# Replacing side chains in a minibinder against RecO

The target is the DNA repair protein RecO from the Parcubacteria group, possibly a single domain of it. Its binding site spans a helical surface, neighbouring strands and nearby loops. The binder is a 94-residue minibinder that meets this site with helices 1 and 3.

Target sequence: MHFTDAIVLSRIDVGEADAVFSLYTKEYGKVRARAQGVKKENAKLRGHLETLALSHIGFVATKNGERLIYAEASATWPCIRADFERLRAAMYFVSLVDSATFAGEPDPDVWSHLQRAFAALEEQGFEKESFKAFEEGLVRHLGYGGAGDISILGLSIARPV

Starting binder: NKIMVFVSLKMLNKFFKYFEKNKDKLKDDEAIDDFDEFLEELEEEAEEKVKEKMKEEGEEDDEELLEEMLLNVESRASLYKDVYLEQYERYRKQ

This is the structural model for those sequences.
Amino acid sequence: MHFTDAIVLSRIDVGEADAVFSLYTKEYGKVRARAQGVKKENAKLRGHLETLALSHIGFVATKNGERLIYAEASATWPCIRADFERLRAAMYFVSLVDSATFAGEPDPDVWSHLQRAFAALEEQGFEKESFKAFEEGLVRHLGYGGAGDISILGLSIARPV
Amino acid sequence: NKIMVFVSLKMLNKFFKYFEKNKDKLKDDEAIDDFDEFLEELEEEAEEKVKEKMKEEGEEDDEELLEEMLLNVESRASLYKDVYLEQYERYRKQ
């Protein structure tokens, strides 16, 4: 049985009552875990796994993959959700981390970087410099040296802003 | 993975371009159906782009990598749907 803080990356519905969650976790890297019955109105996990939320989760390994058995939301980021510029930035940051990391490979520096970026967006708001600062920190934590430019990840696509 | 970073950011840019263009229509009854059509096309385009980029990199025969990338495309589309639905519900409560 494994417990960790996680940021909810996405949800894919499975059947009428289940969903598979993609989670970026502090202790275990990226994890996909199935939550049984999570779409039922009286499900215990309901509301604790909102997209982009920070949640404390518990999961177990099974023959068919990971199963989510516990979730308690720690932060739902109401200011991010209510502000298009903050939401855009949060989704950009999550997209970079999700795309640049591998499943099952925890990285405490990247975790802390993402979590602090979400907290800053929530508490302080979006600033133009926020994209560049996040990108430079991410590249540094991923070990690409002192380039600090997101282009080292092979991108030619401009930021969404 | 360079391919998935490229495809994911292209999808995100298209999503936010759609969102900005259509945000004033979020109260319309057709808003979700219109978004579902956009999202379906976005997902198809992204899957084709993944295959195209894998061929350019000489990786077209790596079935495990392809499957992982297609799952990531689906996860991205699902995230955008959840975000769009949340904004739709928020606007209709006002």

All structures and binding effects described here come from computation, not from experiment. Each round makes replacements in the parent sequence, the best design so far, and is judged against it. Residues belong to the binder unless marked as the target's.

## Round 1: S75→N and S78→D

On helix 3, S75 grazes target S10, I12, S22 and R32, while S78 hydrogen-bonds to the backbone of target R11. What happens to affinity when S75→N and S78→D are introduced?

Result: Predicted affinity falls, and the parent sequence stays. N75 hydrogen-bonds to target R32, but N72 loses its own bond there, and D78 merely rests against target I12. Losing the backbone bond may contribute.

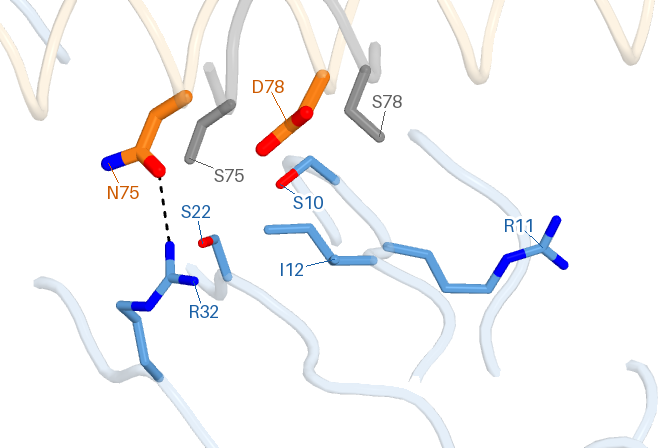
S75→N and S78→D near target R11, I12 and R32, with old side chains gray, new ones orange and target residues blue. In every panel, a dashed line is a polar contact in that particular model; a bond that most other predictions lack is treated as absent in the text.

## Round 2: E86→Q and Q87→K

Further along helix 3, E86 forms a salt bridge with target R81, and Q87 hydrogen-bonds to that arginine's backbone. If the binder carried E86→Q and Q87→K, would binding get stronger?

Result: No, it is predicted to weaken instead, so neither is kept. K87 preserves the backbone bond, but Q86 offers only a neutral hydrogen bond, plausibly a poor substitute for the charge pair.

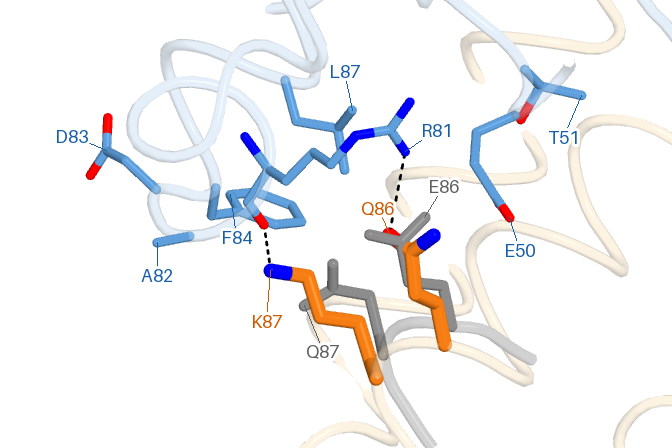
E86→Q and Q87→K beside target R81, A82 and F84.

## Round 3: V5→I and R90→Y

V5 on helix 1 lies against target S99 and L155, and R90 on helix 3 against target A82. Would V5→I with R90→Y be a step backward?

Result: No, the prediction is more like standing still, and the parent sequence remains. The larger I5 also reaches target A100, while Y90 has no lasting contact. Gain and loss may cancel.

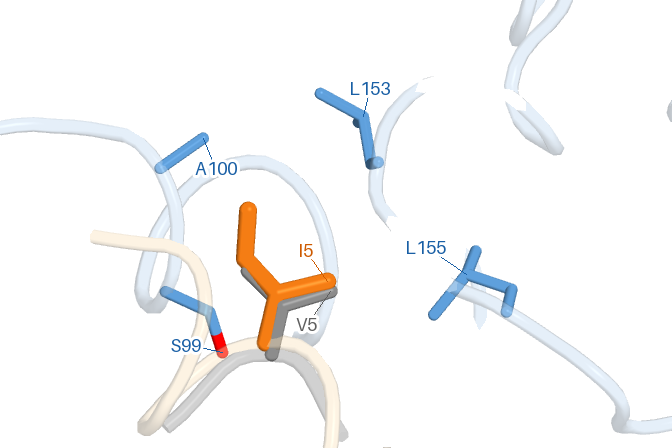
V5→I among target S99, A100 and L155.

## Round 4: F19→Y and D36→E

F19 on helix 1 meets target F84, while D36 on helix 2 has no consistent target partner. What do F19→Y and D36→E do to affinity?

Result: They raise predicted affinity, and both enter the parent sequence. Y19 keeps the aromatic contact while adding a hydroxyl, and E36 stays off the interface. Elsewhere, L79 gains target L52 and N72 loses its bond to target R32. These contacts do not clearly explain the gain.

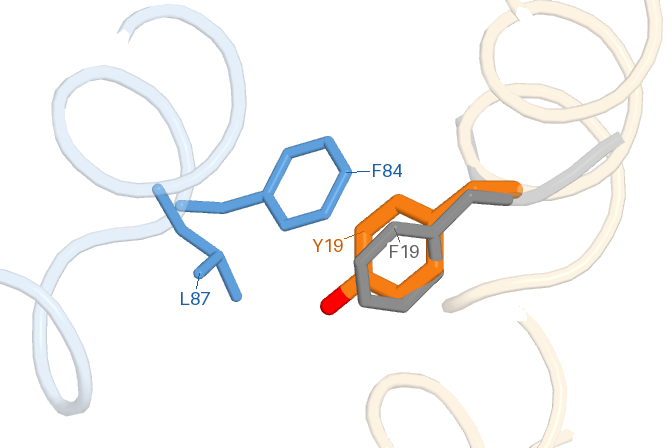
F19→Y next to target F84 and L87.

## Round 5: R76→M and L79→I

On helix 3, R76 forms a salt bridge with target D98 and a hydrogen bond with target S95. L79 nestles against target T51, L52 and M91. Pick the word for binding with R76→M and L79→I: stronger or weaker?

Result: Much weaker, as modelled, so both are dropped. Uncharged M76 only skims the arginine's partners. I79 contacts target L9, S10 and T51, leaving target L52 and M91, and D82 loses its salt bridge to target R11. Lost polar bonds and altered packing could both matter.

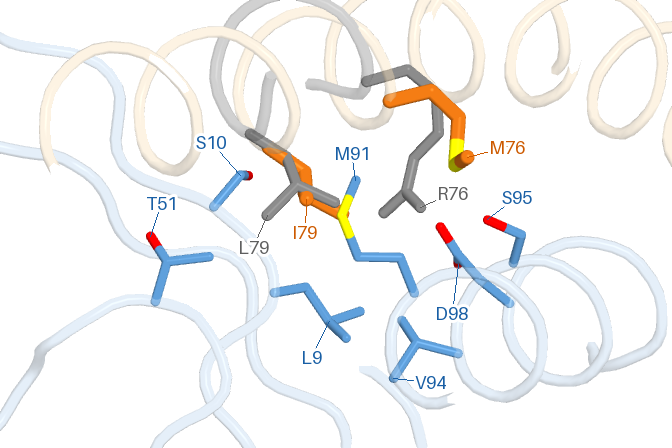
R76→M and L79→I with target T51, M91, S95 and D98.

## Round 6: K10→F and E20→D

In the parent sequence's helix 1, K10 has no stable target contact and E20 only brushes target F84. Do K10→F and E20→D favour or disfavour binding?

Result: They favour predicted binding, and both are carried forward. D20 forms a salt bridge with target R88, and F10 lightly touches target I157. M4 gains target S99 and L9 gains target P160, though S8 loses its bond to target S99. The shorter acid may place its charge better, but its effect is not isolated.

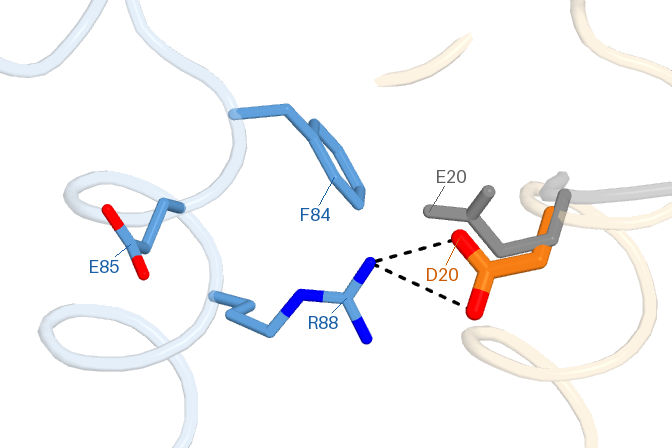
E20→D near target F84, E85 and R88.

## Round 7: N1→S and L71→E

N1, in the opening loop, hydrogen-bonds through its backbone to target Y144. L71 on helix 3 grazes target I12 and R32. What happens to affinity with N1→S and L71→E?

Result: Computed affinity holds steady, and neither is adopted. S1 makes a backbone-to-backbone bond with target S99, while E71 finds no regular partner. Both side chains seem peripheral.

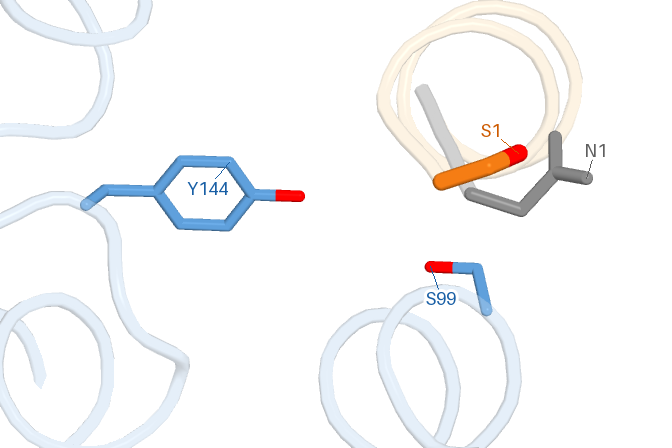
N1→S with target S99 and Y144.

## Round 8: F6→L and L79→N

F6 on helix 1 rests on target I157, and L79 on target T51, L52 and M91. If the binder carried F6→L and L79→N, would binding get stronger?

Result: No, it is expected to weaken greatly, and the pair is discarded. The smaller L6 loses its contact. N79 touches target S10 and hydrogen-bonds to target T51 and the backbone of target L9. These bonds apparently cannot repay the hydrophobic packing lost on both helices.

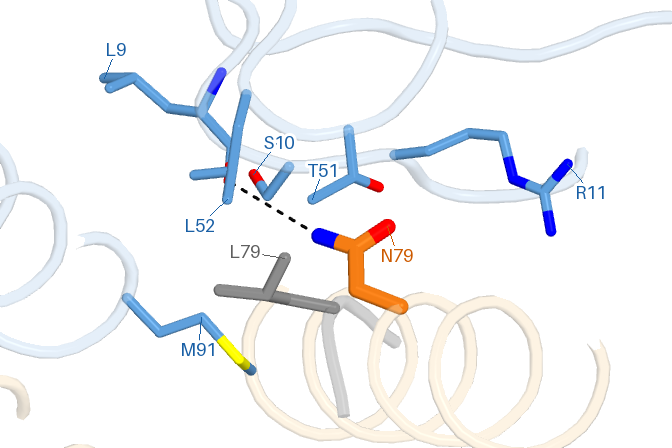
L79→N among target L9, T51, L52 and M91.

## Round 9: L71→E and S75→A

L71 makes glancing contact with target I12 and R32, as S75 does with target S10 and I12. Would L71→E with S75→A be a step backward?

Result: No, modelled binding stands still, as does the parent sequence. A75 keeps the same light contacts, and E71 this time forms a salt bridge with target R32. A charge pair at the rim may add little because water competes for it.

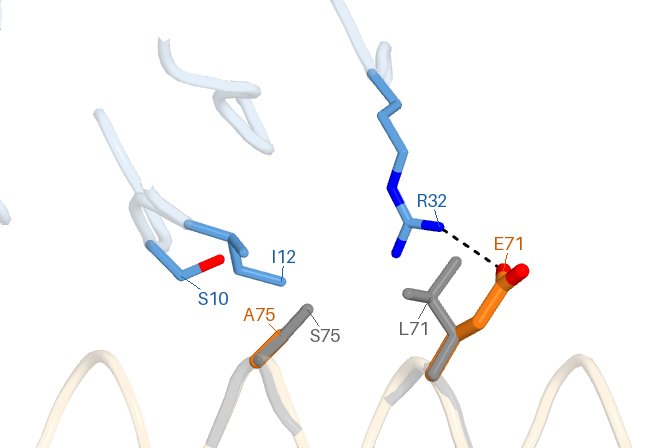
L71→E and S75→A facing target S10, I12 and R32.

## Round 10: F10→M and S75→A

F10 only just reaches target I157, and S75 skims target S10 and I12. What do F10→M and S75→A do to affinity?

Result: Nothing meaningful in the prediction, so neither is kept. M10 still grazes target I157, while A75 settles against target I12. Position 10 appears not to need an aromatic ring.

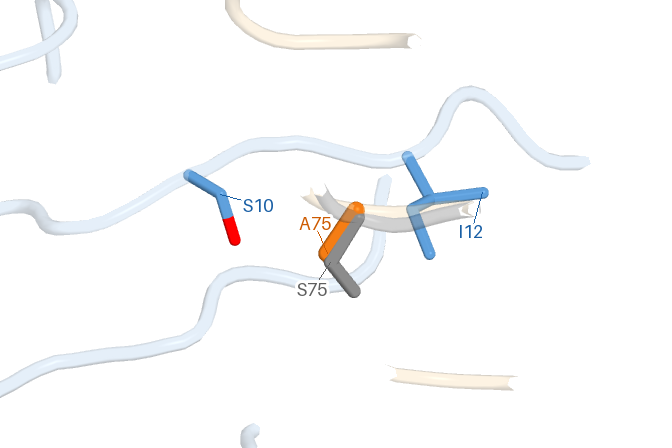
S75→A beside target S10 and I12.

## Round 11: L71→D and E74→D

On helix 3, L71 brushes target I12 and R32, and E74 leans on target I12. Is binding with L71→D and E74→D stronger or weaker?

Result: Neither; it is computed to be about equal, and the parent sequence stays. Neither short aspartate holds a target contact, suggesting that this edge contributes little.

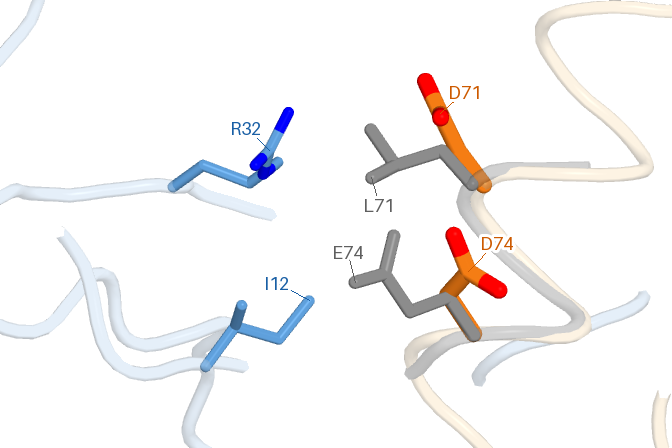
L71→D and E74→D near target I12 and R32.

## Round 12: L12→A and D82→R

L12 on helix 1 fits against target M91, Y92 and P160. D82 on helix 3 has a salt bridge to target R11 and a hydrogen bond to target T51. Do L12→A and D82→R favour or disfavour binding?

Result: They strongly disfavour predicted binding and are dropped. A12 no longer holds the hydrophobic patch, R82 puts positive charge against target R11, and L79 loses target M91. A packing gap, charge repulsion or both are likely responsible.

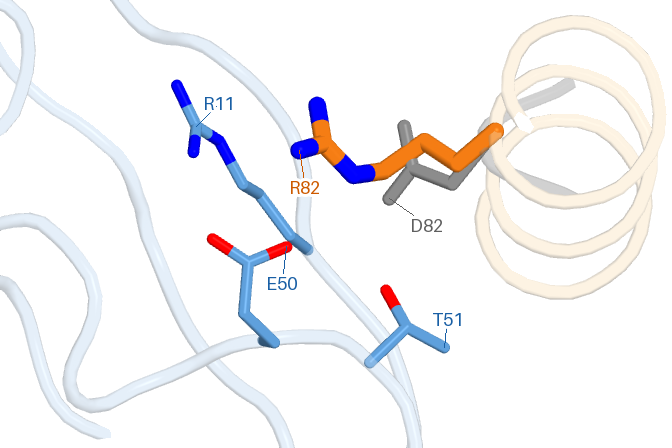
D82→R with target R11, E50 and T51.

## Round 13: E74→D and D82→S

E74 lies against target I12, while D82 bonds to target R11 and T51. What happens to affinity when E74→D and D82→S are introduced?

Result: Predicted affinity holds steady, leaving the parent sequence unchanged. D74 scarcely reaches target I12, S82 rests on target T51, and S78 loses its bond to the target R11 backbone. That bond and the salt bridge both seem dispensable here, so the bond's loss alone is unlikely to explain round 1.

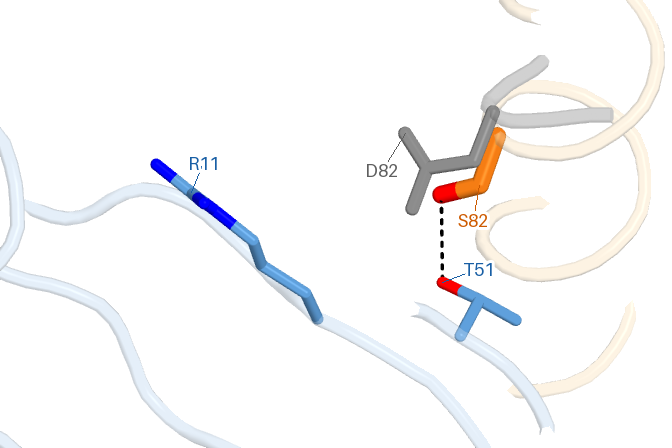
D82→S beside target R11 and T51.

## Round 14: K2→R and D82→Y

K2 on helix 1 touches target Y144, and D82 engages target R11 and T51. If the binder carried K2→R and D82→Y, would binding get stronger?

Result: No, modelled binding stays about the same, and neither is retained. R2 keeps the lysine's contact. Y82 lies along target R11 and hydrogen-bonds to it and to target D13, so position 82 apparently has room for a large, neutral, polar side chain.

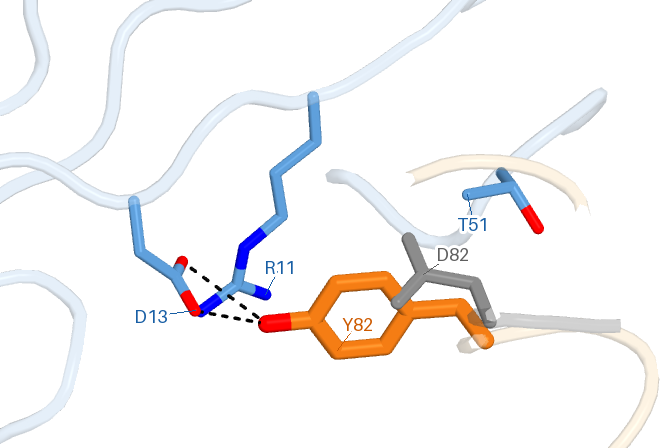
D82→Y with target R11, D13 and T51.

## Round 15: L71→K and L79→I

L71 grazes target I12 and R32, while L79 sits against target T51, L52 and M91. Would L71→K with L79→I be a step backward?

Result: Yes, predicted binding worsens sharply, and both are dropped. K71 has no lasting contact, and I79 again trades target L52 and M91 for target L9 and S10. Since position 71 tolerates other replacements, isoleucine's branching close to the backbone is the likelier cause, although a cost from lysine is not excluded.

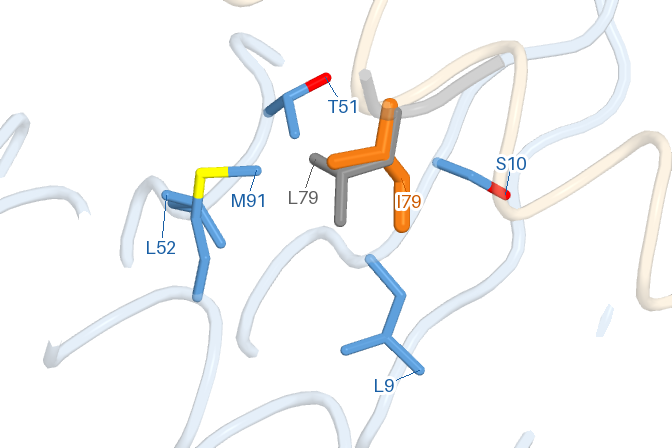
L79→I among target L9, S10, T51, L52 and M91.

## Round 16: L12→I and Y19→W

On helix 1, L12 contacts target M91, Y92 and P160, and Y19 meets target F84. What do L12→I and Y19→W do to affinity?

Result: They lower computed affinity and are not kept. W19 still meets target F84, and I12 retains target M91 and Y92. However, binder positions 9, 12 and 13 all lose target P160, and N13 loses its bond to the backbone of target A158. A looser hold on this loop may explain the decline.

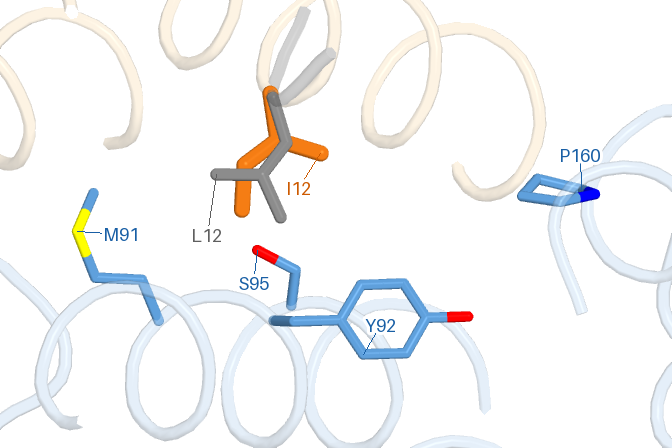
L12→I near target M91, Y92 and P160.

## The final design: K10→F, F19→Y, E20→D and D36→E

The best design combines rounds 4 and 6, and is predicted to bind far better than the starting binder.

Final binder: NKIMVFVSLFMLNKFFKYYDKNKDKLKDDEAIDDFEEFLEELEEEAEEKVKEKMKEEGEEDDEELLEEMLLNVESRASLYKDVYLEQYERYRKQ

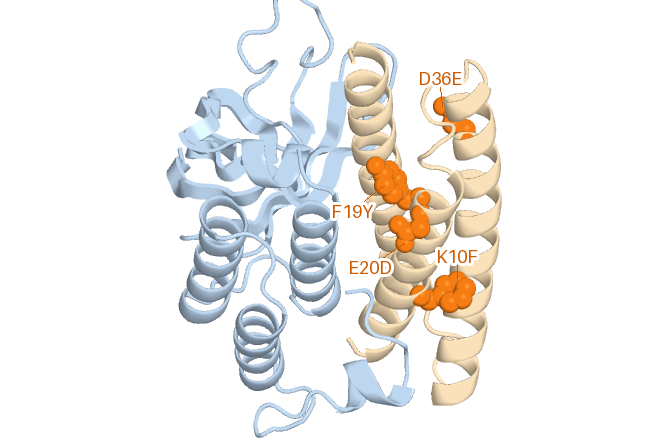
The final complex, with the target pale blue, the binder pale orange and the replaced side chains as orange spheres.

## What RecO wants from a binder

The predictions favour a hydrophobic centre around target M91, supplied by L12, F15, F16, L79, Y80 and V83. Leucine looks best suited to positions 12 and 79: every variant changing either fares worse, though each also carries a second replacement. F6, L9 and N13 hold the target loop from I157 to P160, and aromatic Y19 meets target F84.

Around this centre, the favoured design pairs D20 with target R88, R76 with target D98, and E86 with target R81. Positions 71 and 74 accept different acids, position 75 accepts alanine, and position 82 accepts serine or tyrosine. The predictions argue against positive charge beside target R11, against shrinking L12, and against exchanging the central leucines for isoleucine or, at position 79, a polar side chain.